Minibinder designs against an Escherichia coli glycosyltransferase

The binder covers a surface of helices, loops and a little strand on a family 4 glycosyltransferase protein from Escherichia coli, where hydrophobic side chains lie among charged and polar ones. All structures and binding effects here are model predictions, not experimental findings.

Target sequence: MVAKKFNNINGEIKFVFIGRLHSQKGVDRALKYIHLFKKQHEEIRFDIYGPDEGELNNIINKVNKLGLQDKVVYKGVVDNNKVNDILTQYDFYLQFSHFEGMAMSVVDAMQVGVIPIVNNVGEIPNYVKNNINGIILDDKKLGDENYLNLNISCLLNIIKNDGGYFLYNIA

Starting 65-residue binder: MLRDLSDEELIELFAEFNKDLKEDKDLSALERYIRYKEYKRKFLEEFGDRFEGNEKFDDELWYFY

Computed backbone of the complex, before any changes:
């Protein structure tokens, strides 16, 4: 287990998603979270990587509707072998899938010290422990803005007050 | 020797591995992760250069993502 520190808690917080852009992955739900996060901490970036499997146009449209064009960028398809190298550039891995089997990208992120912000679907709750090695949200409450705002506020307090310590699995 | 198989045949072996791994009801997510990463690592060490830019092979690499 290795601890992650945040070196600049008032600076840019960097979020990433890497995966197939399919509706199952819930990137539209992640955009809602980013929208609310921006209202509490302006300096953010959310980069999206991966092959389009039908959701890209919906993602672009929602970025525009939410006014997130200056914070959210689709970075295109990358070599699958470079996923871990890309992940190391970010602070948080953001994924709110409607259902999951293996959640490959979540485990990849944790292995390189990127903190997952995820929902409790599939087997994710077996290896993400809230406020220890990630943030795990109640899937049934992802539509509740008060719930999301409270969780965002708590995360920002952890980063600011505790030096932003999270544990991750390097093995 | 596996390196004597055609590109199509090798991709089909990778695809069969992905399907078998997904359908194995006895494995946890982390067990599947470890097995996929080890298989991918070995496959790329042996055959990786043959498949640079191959779209069908890329589809199999993204299968669990």
């Amino acid at each position: 287990m290795v601890a992650k520190k945040f070196n600049n808690i008032n600076g840019e917080i960097k979020f990433v998603f890497i995966g197939r852009l399919h509706s199952q992955k819930g990137v539209d739900r992640a955009l809602k979270y980013i929208h609310l996060f921006k209202k509490q901490h302006e300096e953010i970036r959310f980069d999206i990587y991966g092959p389009d499997e039908g959701e890209l146009n919906n993602i672009i449209n929602k970025v525009n509707k939410l006014g997130l064009q200056d914070k959210v960028v689709y970075k295109g398809v990358v070599d699958n072998n470079k996923v871990n190298d890309i992940l190391t550039q970010y602070d948080f891995y953001l994924q709110f899938s409607h259902f999951e089997g293996m959640a490959m990208s979540v485990v990849d992120a944790m292995q390189v010290g990127v903190i997952p912000i995820v929902n409790n679907v599939g087997e994710i709750p077996n290896y993400v422990k809230n406020n220890i090695n990630g943030i795990i949200l109640d899937d049934k409450k992802l539509g509740d803005e008060n719930y999301l705002n409270l969780n965002i506020s708590c995360l920002l307090n952890i980063i600011k007050n505790d030096g932003g310590y999270f544990l991750y699995n390097i093995a | 020797m596996l390196r004597d198989l055609s590109d199509e045949e090798l991709i089909e072996l990778f695809a069969e591995f992905n399907k078998d791994l997904k359908e194995d009801k006895d494995l946890s997510a982390l067990e599947r992760y470890i097995r996929y990463k080890e298989y991918k690592r070995k496959f790329l060490e042996e055959f990786g250069d043959r498949f640079e830019g191959n779209e069908k092979f890329d589809d199999e690499l993204w299968y669990f993502y």

Target residues are labelled as such; all others belong to the binder. Each design is made from, and compared with, the baseline, meaning the best design so far.

1. After L30Q and R32W, the binder is predicted to lose affinity relative to the starting baseline. In helix 2, Leu30 rests against target Val107 and Tyr127, while polar Gln30 finds no lasting partner. Trp32 touches target Met102 and Met104 but gives up the arginine's salt bridge to target Glu123, which Ala29 also releases. Either substitution could be responsible.

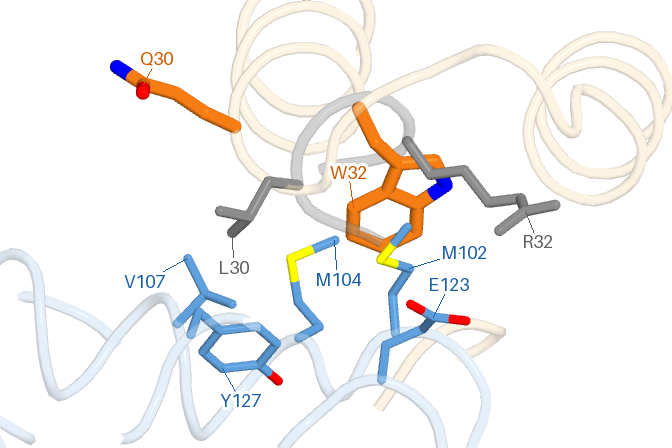
R32W and L30Q near target Met102, Met104, Val107, Glu123 and Tyr127, with old side chains gray, new ones orange and target residues blue. Here and below, any dashes link polar atoms that lie close in one sampled model; a bond that most other predictions lack is treated as absent in the text.

2. The A29N, Y33L, Y65K variant's predicted engagement with the target fades sharply. The model cannot place it reliably, so only the old contacts offer clues. Ala29 sits against target Glu123, while Tyr33 and the C-terminal Tyr65 both touch target Met104 and hydrogen-bond to target Asp108. Neither replacement preserves tyrosine's combination of ring and hydroxyl.

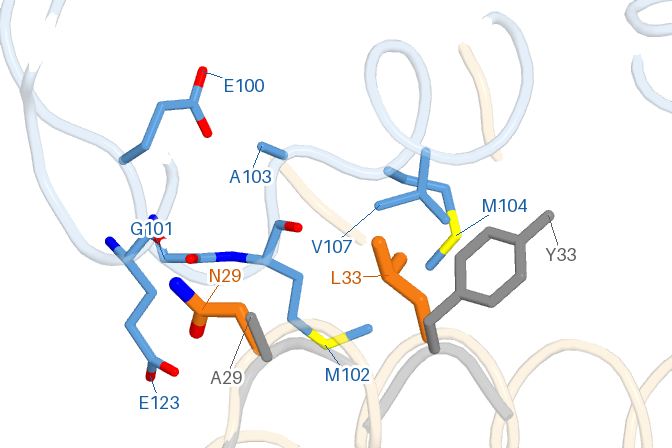
Y33L and A29N, overlaid on the earlier design's pose, near target Met102, Met104, Val107 and Glu123.

3. When E16Q and F64L are applied, predicted binding strengthens, and both enter the baseline. Position 16, in helix 1, has no stable target contact either way. In the terminal loop, Leu64 keeps the phenylalanine's contact with target Met102 but not Met104. Lys40 gains a hydrogen bond to target Asn81, yet Arg32 loses its salt bridge and Trp62 leaves target Arg20. These contacts do not explain the gain.

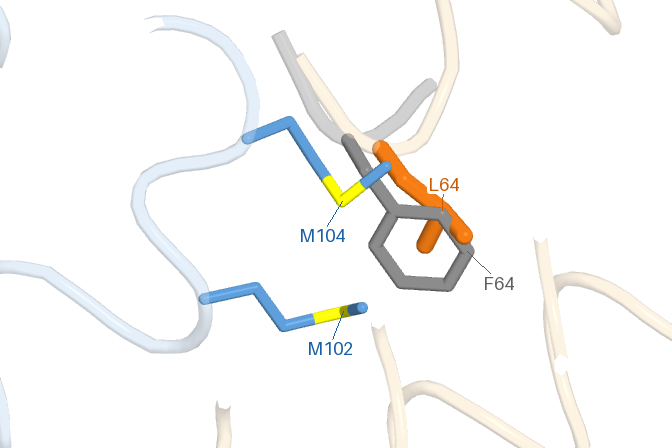
F64L beside target Met102 and Met104.

4. Per the model, L21F, A29P and Y36K together probably impair recognition of the target severely. No dependable binding arrangement emerges. Leu21 only grazes target Met102, but Ala29 hydrogen-bonds through its backbone to target Glu123, and Tyr36 lies against target Met104. Proline lacks a backbone NH and may disturb helix 2, while lysine puts a charge where a ring met methionine.

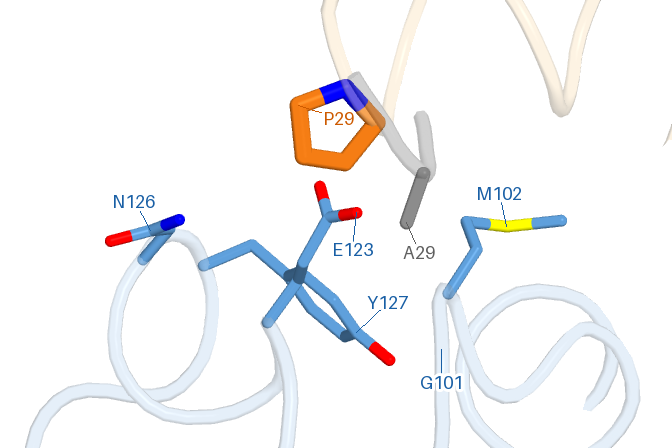
A29P near target Met102, Glu123, Asn126 and Tyr127.

5. Here L27V, Y63F and Y65L lower predicted binding greatly. Val27 loses a faint loop contact with target Glu123, and position 63 still just brushes target Arg20. Leu65 stays against target Met104 and Ser105, adding a backbone hydrogen bond to the latter, but loses the tyrosine's bonds to target Lys25 and Asp108. That loss plausibly outweighs gains elsewhere, including Arg32's restored salt bridge, although Ala29 and Lys40 also shed hydrogen bonds.

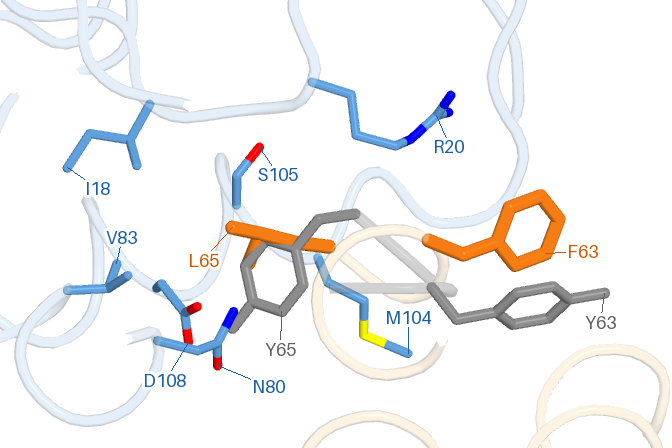
Y65L and Y63F near target Arg20, Met104, Ser105 and Asp108.

6. Between the baseline and the L21Y, K40R, Y65E variant, the better predicted binder is the baseline, by far. The variant's position on the target is uncertain. Glu65 would bring a negative charge toward target Asp108, where tyrosine offers a hydrogen bond. Arg40 may also fit target Asn80 and Asn81 less well than lysine, and Tyr21 adds bulk at the interface edge.

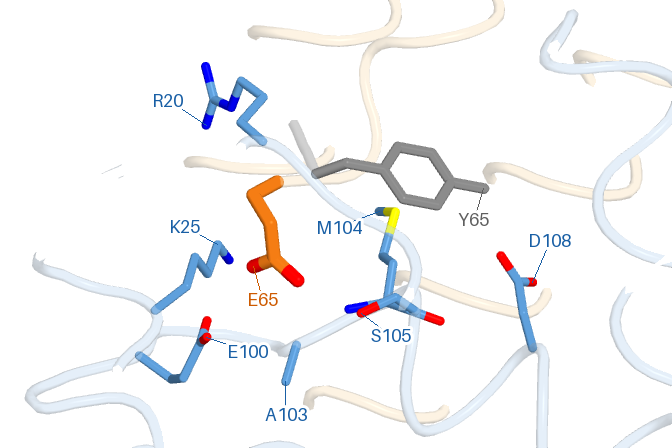
Y65E near target Lys25, Met104, Ser105 and Asp108.

7. After K37Y and Y65E, the binder is expected to show a large loss in affinity, and the model finds no convincing complex. Both original residues interact with target Asp108, Lys37 through a salt bridge from helix 2. Removing that positive charge while adding a negative one probably makes the aspartate costly to bury.

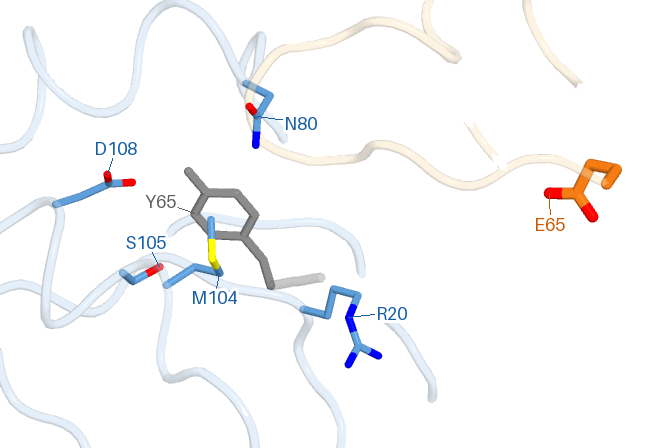
Y65E, overlaid on the earlier design's pose, near target Met104, Ser105 and Asp108.

8. With L21V, K22E and I34S, predicted engagement intensifies, and all three join the baseline. None of the new residues holds a target contact, and Val21 gives up leucine's light touch on target Met102. Elsewhere Ala29 reaches target Tyr127, Tyr33 reaches target Met102 and Arg32 regains target Glu123, while Lys40 loses target Asn81 and Leu64 loses target Met102. Helix 2 may settle better, but no single substitution can be credited.

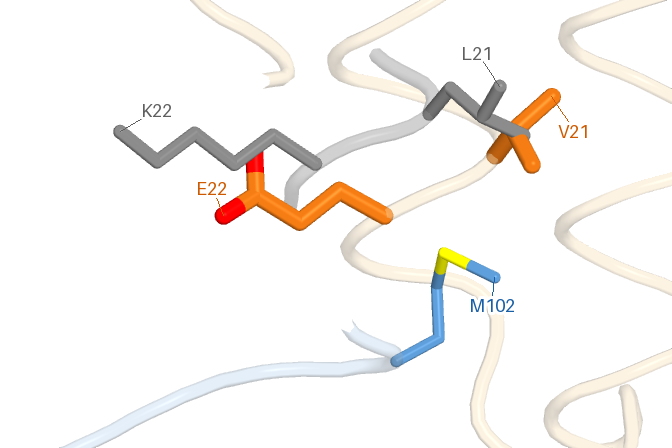
L21V and K22E near target Met102.

9. When L30F and Y63F are applied, binding should weaken, according to the model. Leu30 now nestles among target Val107, Tyr127 and Ile170; Phe30 keeps the first two but misses Ile170. Position 63, in helix 3, remains marginal beside target Arg20. A flat, rigid ring may suit this hydrophobic patch less well than a branched chain.

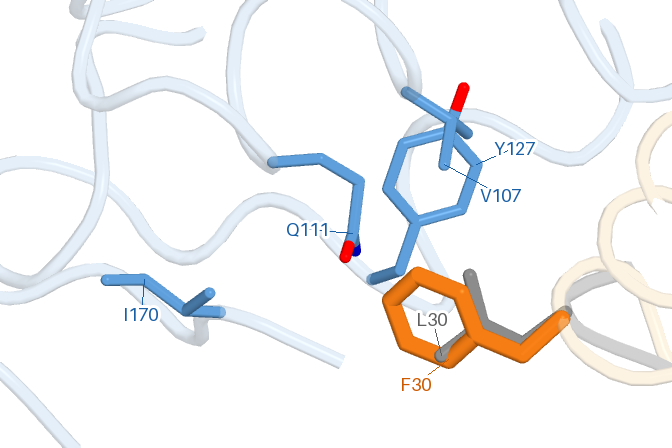
L30F near target Val107, Gln111, Tyr127 and Ile170.

10. Per the model, L30I and Y63I probably leave recognition about intact, and the baseline stands. Ile30 retains leucine's contacts with target Val107, Tyr127 and Ile170, and Ile63 skims target Arg20 as tyrosine does. Alongside the glutamine and phenylalanine variants, this suggests that position 30 prefers a leucine-sized aliphatic side chain, while position 63 need not be aromatic.

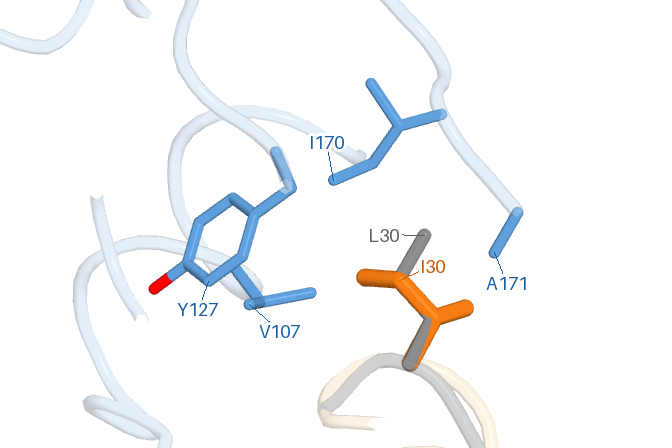
L30I near target Val107, Tyr127 and Ile170.

11. Here Y33F and Y65R reduce predicted binding steeply, leaving no trustworthy placement. Tyr33 lies across target Met102, Met104, Val107 and Gln111 and hydrogen-bonds to target Asp108, which phenylalanine cannot do. Arg65 could in principle pair with that aspartate, but lacks the ring that meets target Met104 and Ser105. Positive charge there evidently does not make up for losing both tyrosines.

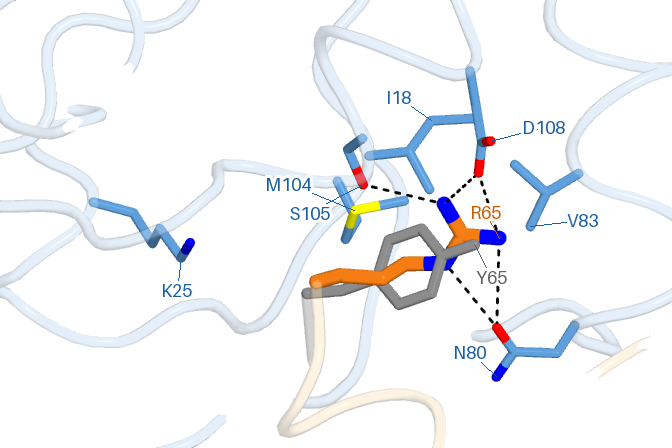
Y65R near target Lys25, Met104, Ser105 and Asp108.

12. Of the baseline and the Y36D, L64A variant, the baseline is predicted to bind far better. The variant cannot be docked with any certainty. In this baseline, Tyr36 covers target Met102 and Met104, and Leu64 touches the latter. A short, charged aspartate and a small alanine probably leave these hydrophobic side chains poorly covered.

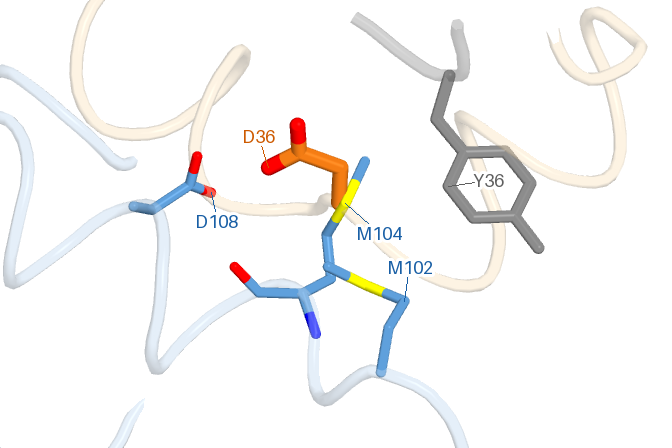
Y36D, overlaid on the earlier design's pose, near target Met102, Met104 and Asp108.

13. After Y33F and L61G, computed affinity falls far below the baseline's, with no reliable binding geometry. Phe33 again lacks the hydroxyl for target Asp108, this time with Tyr65 present. Gly61 removes the side chain resting on target Asn80 and may loosen helix 3, so the hydroxyl's own contribution remains unresolved.

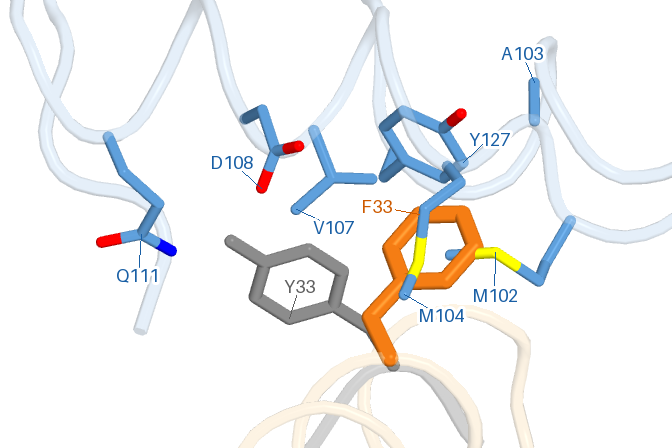
Y33F, overlaid on the earlier design's pose, near target Met104, Val107, Asp108 and Gln111.

14. The A29K, K37L variant's modelled engagement drops sharply, and its placement is unresolved. Ala29 fits against target Glu123 and Tyr127, where a long lysine may be crowded despite the nearby acid. Leu37 could plausibly keep the lysine's contact with target Met104, but cannot form its salt bridge to target Asp108.

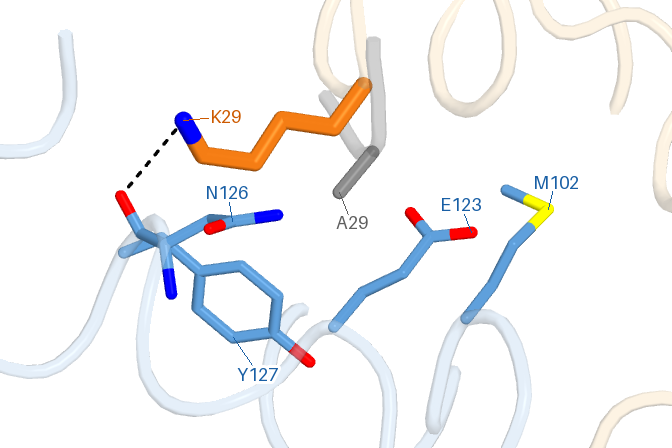
A29K near target Met102, Glu123, Asn126 and Tyr127.

15. When A29Q, L30F and K37D are applied, predicted binding weakens greatly. Gln29 keeps target Tyr127 and hydrogen-bonds to target Asn126, but leaves target Glu123. Phe30 now touches only target Ile170. Asp37 replaces the salt bridge with a like charge close to target Asp108, and repulsion probably compounds the poorer fit at position 30.

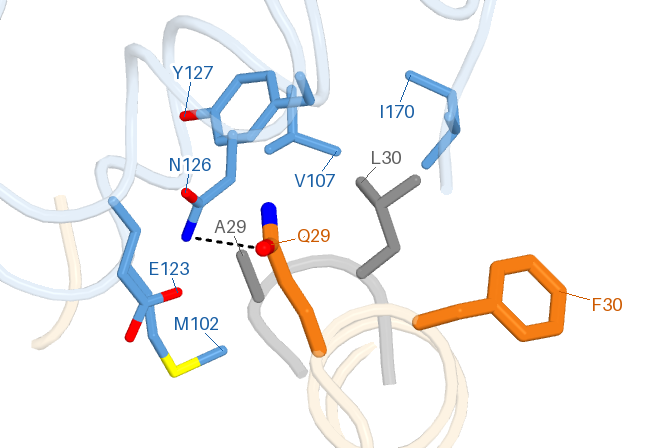
A29Q and L30F near target Val107, Glu123, Asn126, Tyr127 and Ile170.

16. Per the model, N18A and F51L probably enhance recognition, and both are kept. Neither position, in helices 1 and 2 respectively, contacts the target consistently before or after. Ala29 gains target Met102 as Tyr33 and Tyr36 lose it, and Leu61 recovers a backbone hydrogen bond to target Asn80. Alanine's helical preference might help the fold, but the contacts offer no clear explanation.

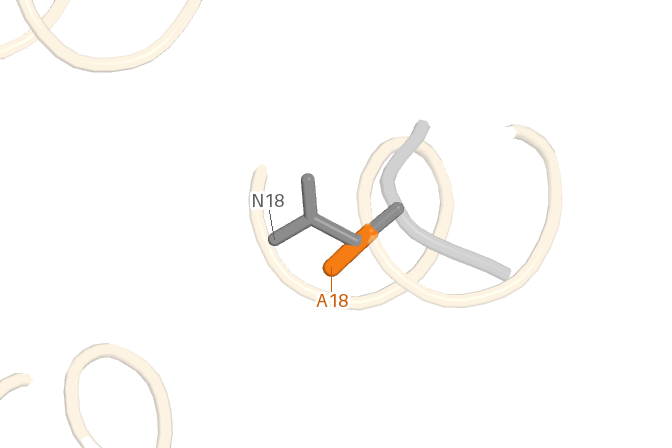
N18A, with no target residue close enough to be drawn.

Design 16 is the best overall, carrying E16Q, N18A, L21V, K22E, I34S, F51L and F64L. It is predicted to bind far better than the start, with a confidently modelled interface, although none of these positions keeps a steady target contact in it.

Final sequence: MLRDLSDEELIELFAQFAKDVEEDKDLSALERYSRYKEYKRKFLEEFGDRLEGNEKFDDELWYLY

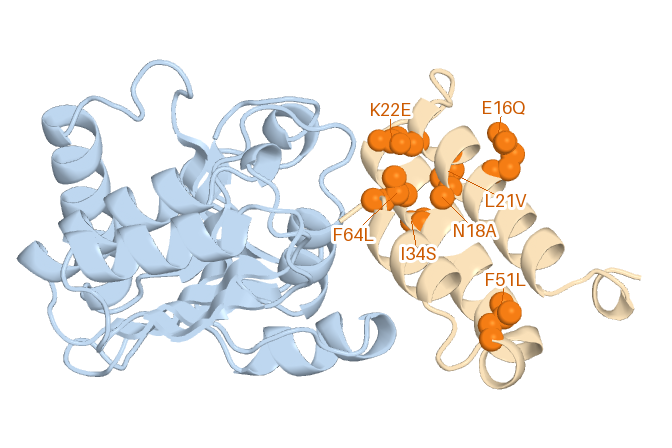
The whole final complex, with the target pale blue, the binder pale orange and side chains that differ from the start as orange spheres.

The predictions favor a binder that surrounds target Asp108 with partners while covering target Met104: tyrosines at 33 and 65 for ring contact and hydrogen bonds, lysine at 37 for the salt bridge, and an aromatic ring at 36. They also favor a small alanine at 29 and leucine or isoleucine at 30, against target Val107, Tyr127 and Ile170. Arg32 pairs with target Glu123, while Lys40 and Leu61 hold target Asn80. Trp62 spans target Ile18, Gly19, Arg20, Pro51, Val78 and Asn80, but is never varied.

The predictions disfavor acids facing target Asp108, loss of either tyrosine that bonds to it, charge at 36, larger residues or proline at 29, and glutamine or phenylalanine at 30. Every design combines substitutions, so these preferences remain inferences. The predicted gains come from leaving the central contact residues in place and changing positions at the edge of the interface or away from it.